Client: The target is a PAS domain-containing protein from Ferrovibrio: MSDMHNDTPSPHPAATALQVKGYEELPLSALQHYPMLARCHAAWLQARLGDRLPAVVAVEALPAEVLPYTMLLDYLPAQRDVRVRLAGNYVGERTSEDEGGRRLGNFFNAHDADIVFTSMELVATTRQASLARRSYVSLEGNQLSYVRLILPLSADGSTVTGFFKTIEPATLVKQPVA

The starting minibinder is: MRFFDWDNPENYTPLEQLMAYTMVYYVRHREAPDVDEMTEKFKKIFPGYSEEEIRELVEDAREIVAALFF

Predicted starting complex, target first:
Amino acid sequence: MSDMHNDTPSPHPAATALQVKGYEELPLSALQHYPMLARCHAAWLQARLGDRLPAVVAVEALPAEVLPYTMLLDYLPAQRDVRVRLAGNYVGERTSEDEGGRRLGNFFNAHDADIVFTSMELVATTRQASLARRSYVSLEGNQLSYVRLILPLSADGSTVTGFFKTIEPATLVKQPVA
Amino acid sequence: MRFFDWDNPENYTPLEQLMAYTMVYYVRHREAPDVDEMTEKFKKIFPGYSEEEIRELVEDAREIVAALFF
Repeated sequence: MSDMHNDTPSPHPAATALQVKGYEELPLSALQHYPMLARCHAAWLQARLGDRLPAVVAVEALPAEVLPYTMLLDYLPAQRDVRVRLAGNYVGERTSEDEGGRRLGNFFNAHDADIVFTSMELVATTRQASLARRSYVSLEGNQLSYVRLILPLSADGSTVTGFFKTIEPATLVKQPVA
Repeated sequence: MRFFDWDNPENYTPLEQLMAYTMVYYVRHREAPDVDEMTEKFKKIFPGYSEEEIRELVEDAREIVAALFF
């Protein structure tokens, strides 16, 4: 078997993944309607020291209901990329031999990856929490939508180095596209 | 304390457990777990569920986790 130059393209994960369908930025005052996200936002505010961004949000300060939906993300602006990292010690020290986690190109085609990066870049630039309703169409033809919160994180208090992202679980809706 | 408490999985629904597994798998392997492999694995863990019920939950977990990366 010497065929080492098979031209069969491998499906990119993004080619088999979700397609971005909708986005609606919400004012932070809308948190009054999303109690689990409001608690996450409050925990993030309490973790700040004045204007300084927190490095982490303490898990014990979060509602347990959001934990299954929660992502930690690394901000990689030099590469125009974001890397998914799960809860601290599982990802960073035990499982990441290739510098930890997955990049945007593993989830999205180039167009959608740029959309996602731009959303994260805005959060990093403003240093403000971002609340939005998002929707996607899955490979199975289902529409998925939810309200999500992104909170910027900083290892040094000023430069954004990562994000905490989660959703309001009661807003997660999956239904067939007619 | 970790985001998902792996020492007390019974505190989570089967879907939440499958979501946690899927998130970890994706980070470690740079791909979604295979539906058939995942279904076989969790068949033994969720004894009150039929294979088809577990497969449906596995597919749900995969779709939801993919959507959560945004």

Consultant: All structures and effects on binding here are a model's predictions, presumably reasonable guesses, and none is measured.

Client: What does I64K/A67N do to the binder?

Consultant: In its third helix, I64 packs on target L172, and A67's backbone hydrogen-bonds to target Y146. The variant is a poorer predicted binder, and the model cannot place it confidently. Lysine may suit the leucine badly, or asparagine may lack room.

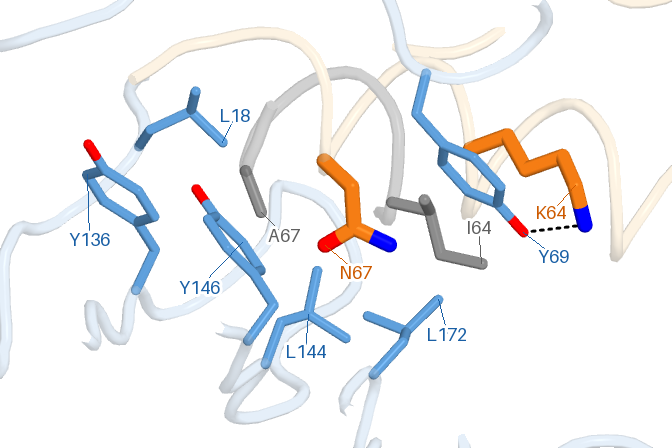
I64K/A67N near target Y146 and L172, with old side chains gray, new ones orange and target residues blue. Each close-up shows one of several predicted models, with close polar atoms joined by dashes; a bond that most other predictions lack is treated as absent in the text.

Client: And F3Y, in the opening loop?

Consultant: F3 rests against target T70, L72 and F164. The variant scores about level with the starting design, which remains the template. Tyrosine touches target V59 and T70 instead, with no evident benefit from its hydroxyl.

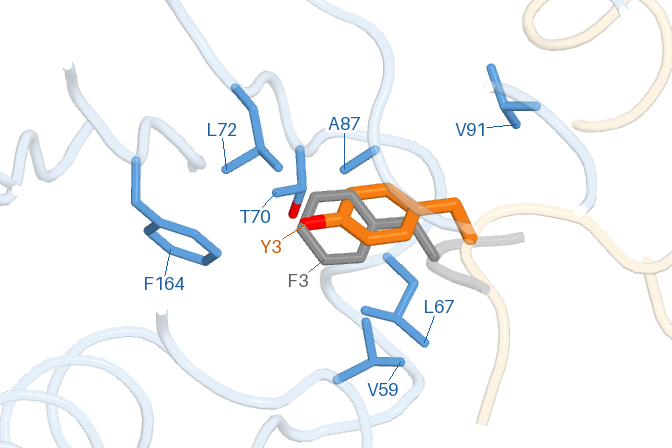
F3Y with target V59, T70, L72 and F164.

Client: What about V65T, in the third helix?

Consultant: V65 only grazes target M71. The prediction is essentially unchanged, so the template stays. The binder shifts and threonine finds no lasting contact, suggesting this position contributes little directly.

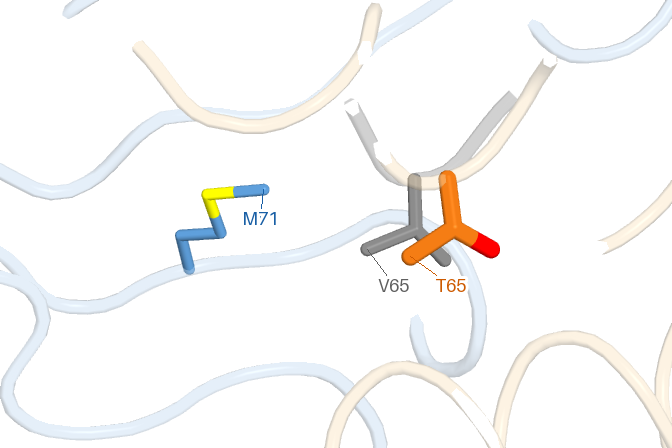
V65T beside target M71.

Client: How does R2F/F3L fare?

Consultant: R2 brushes target V59 and N89, while F3 has the packing just described. This variant comes out ahead in the prediction and becomes the template. F2 scarcely reaches target A87, but L3 packs on target V59, L67 and T70. The binder repositions, and its E16 gains a hydrogen bond to target Y69. The loop may fit better, though neither substitution can be credited alone.

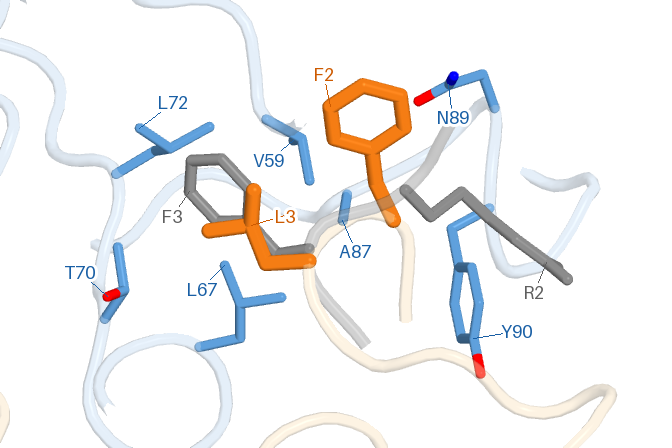
R2F/F3L with target V59, L67, T70 and A87.

Client: What happens with M23A, in the first helix?

Consultant: M23 lies against target M71. The variant is a far better predicted binder and is carried forward. Alanine makes no stable contact, but binder M1 now packs on M71 and forms backbone hydrogen bonds with target L67 and T70. Removing bulk probably lets the N-terminus settle there.

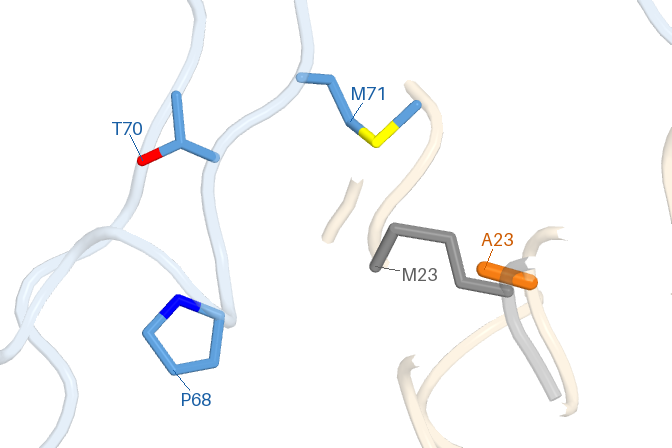
M23A near target P68, T70 and M71.

Client: And M1A/F69V?

Consultant: M1 packs on target P68 and M71 alongside its backbone bonds. F69, ending the third helix, contacts target M71, V84 and F107. The pair scores far below the template. A1 hardly touches the target, and V69 keeps only F107. Both side chains shrink, so lost hydrophobic packing at either could be responsible.

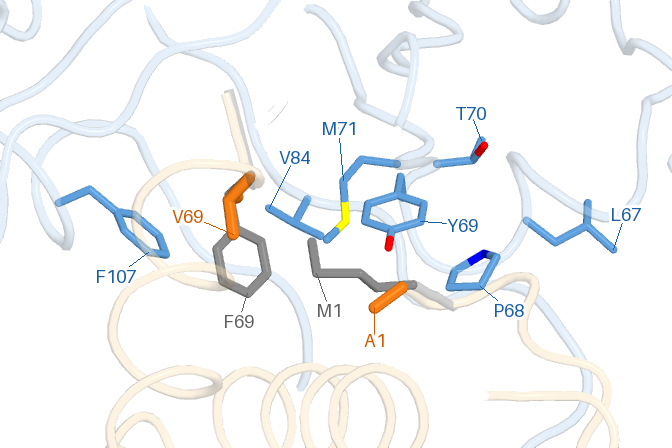
M1A/F69V with target P68, M71, V84 and F107.

Client: What does L68A do?

Consultant: L68, in the third helix, nestles against target Y69, Y146 and I167, and its backbone bonds to target K165. The variant falls far behind in the prediction. Alanine preserves the backbone bond but loses that packing, so filling this hydrophobic site appears essential.

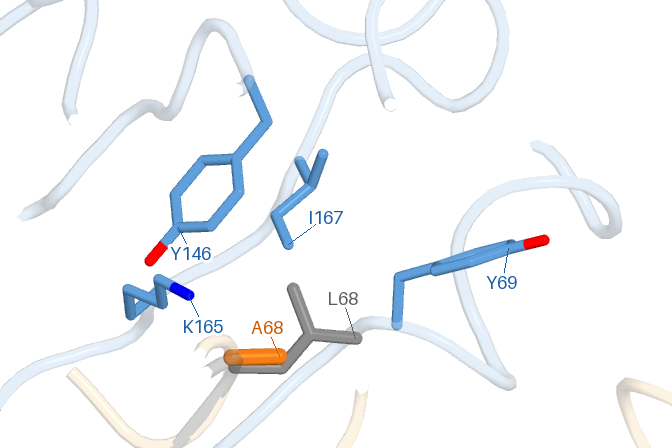
L68A with target Y69, Y146, K165 and I167.

Client: How about E16Q/A67K?

Consultant: E16, in the first helix, packs on target P68 and Y69 and hydrogen-bonds to the latter. A67 touches target L144 and bonds to Y146. This is a much poorer predicted binder, with no reliable placement. Crowding at binder position 67 would fit both this and the asparagine variant, but each includes another substitution.

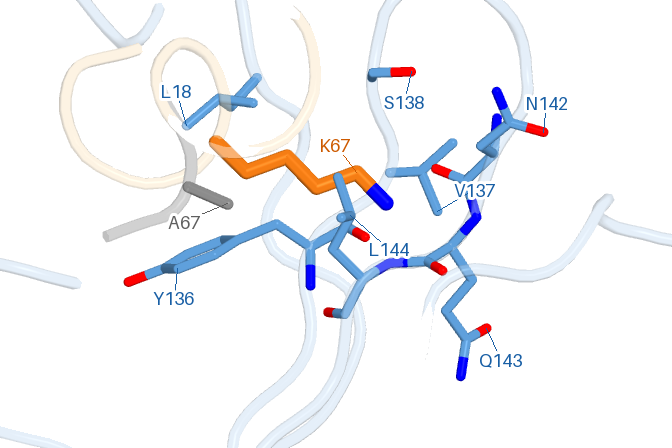
A67K, laid onto the template's pose, near target Y136, S138 and L144.

Client: And F69M?

Consultant: F69 sits against target M71, V84 and F107. The variant scores above the template and replaces it. Methionine keeps those partners, and binder A66 gains contact with target F107. A long, flexible hydrophobic chain may adapt better than a rigid ring.

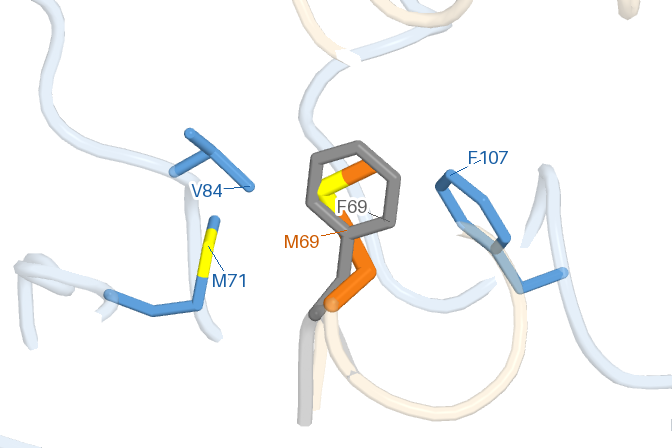
F69M with target M71, V84 and F107.

Client: What of R28G/V65A?

Consultant: Neither R28, in the first helix, nor V65 consistently touches the target. The variant is a better predicted binder, and both substitutions are kept. The new residues make no regular contact either, and binder M69 even loses target M71. The contacts do not explain the gain.

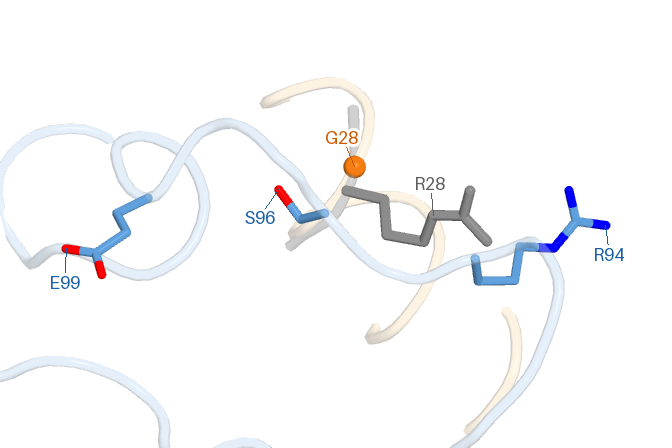
R28G near target R94, S96 and E99.

Client: How does Y12W compare?

Consultant: Y12, in the opening loop, leans on target P68. The variant comes out behind in the prediction. Tryptophan reaches target L67 as well, but binder L3 loses that same residue. The bigger ring may simply displace a useful neighbor.

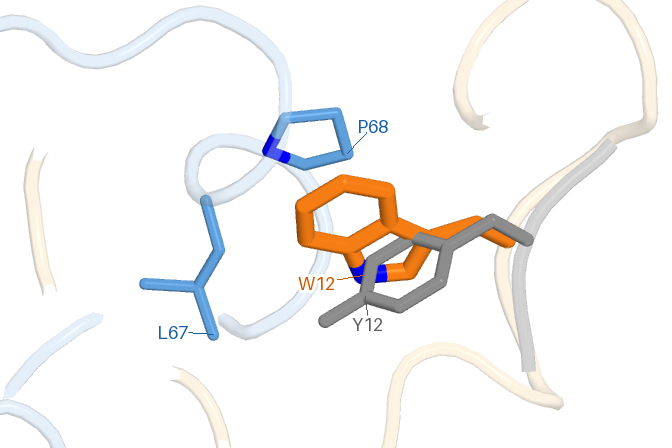
Y12W with target L67 and P68.

Client: And E63L/F70N?

Consultant: E63, in the third helix, hydrogen-bonds to target S138 and N142 and forms a salt bridge with K174. The terminal F70 lies among target L73, V82, V84, R103, L104, F107 and F108. The variant scores far below the template. L63 touches target L18 and S138 but loses the polar bonds. N70 bonds to target Y136 and K165 but gives up most of the hydrophobic pocket. Either loss could account for the drop.

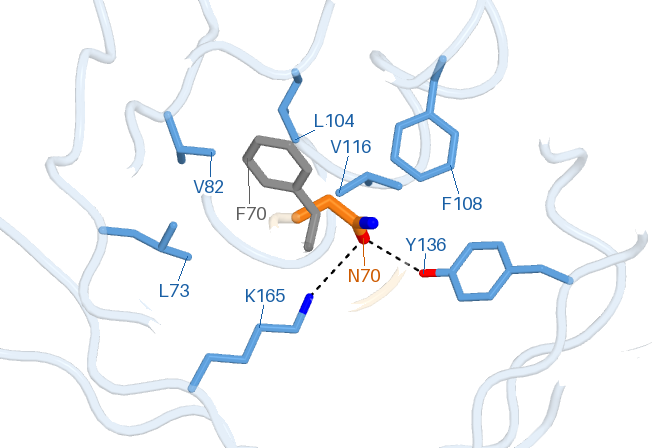
F70N with target L73, V82, F108, Y136 and K165.

Client: What about R30G, just after the first helix?

Consultant: R30 forms a salt bridge with target D98, packs on G100 and bonds through its backbone to N106. The prediction barely moves, and the template stands. Glycine only skims the target, but binder Y26 and V27 gain backbone bonds to target G101, which may compensate.

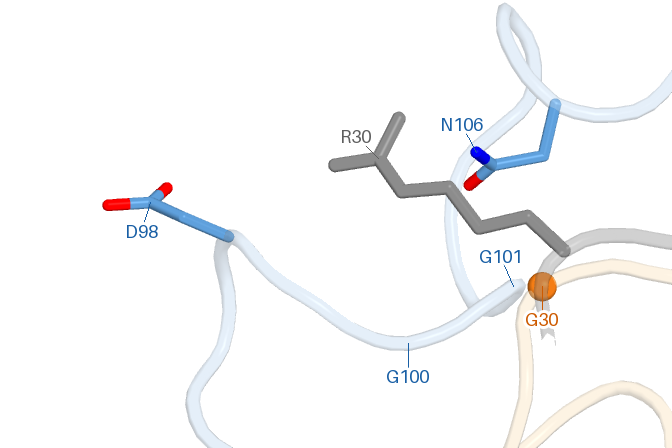
R30G with target D98, G100, G101 and N106.

Client: What does E16W do?

Consultant: E16 still contacts target P68 and Y69, hydrogen-bonding to the tyrosine. The variant is a poorer predicted binder. Tryptophan retains only P68, which binder Y12 loses. The missing bond and added bulk probably outweigh new contacts by binder W6.

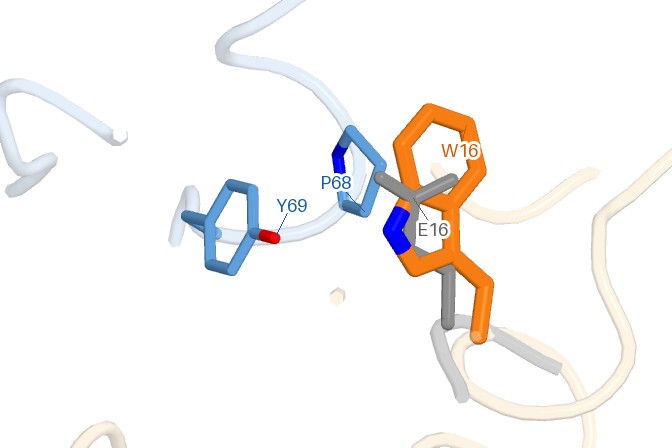
E16W with target P68 and Y69.

Client: And M69D?

Consultant: M69 now packs on target F107. The variant scores far below the template, and its position on the target becomes uncertain. Burying a short, charged side chain against this hydrophobic surface is probably too costly.

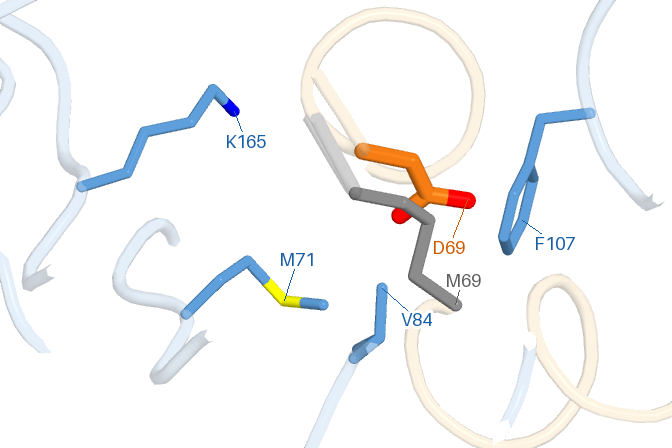
M69D with target M71, V84, F107 and K165.

Client: Which design is best overall?

Consultant: The template carrying R2F/F3L/M23A/R28G/V65A/F69M is a far better predicted binder than the start, with a confidently modelled interface: MFLFDWDNPENYTPLEQLMAYTAVYYVGHREAPDVDEMTEKFKKIFPGYSEEEIRELVEDAREIAAALMF

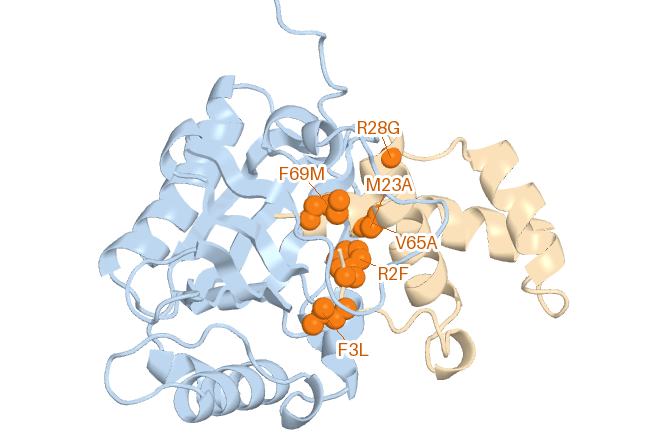
The whole final complex, target pale blue and binder pale orange, with side chains that differ from the start as orange spheres.

Client: So what does this target want from a binder?

Consultant: The predictions favor a hydrophobic C-terminal anchor: leucine at binder position 68 against target Y69, Y146 and I167, and methionine at 69 against F107. Alanine at 68 and aspartate at 69 are best avoided. On the weaker evidence of paired substitutions, they also favor phenylalanine at 70 in its pocket, a small residue at 67, a hydrophobic one at 64, and glutamate at 63 for target S138, N142 and K174.

At the other end, they favor a small side chain at binder position 23, apparently leaving room for the opening loop, where F2 and L3 lie along target residues 67 to 72. Near target P68 and Y69, binder Y12 and E16 are preferred to bulky tryptophans, while binder positions 30 and 65 appear more forgiving.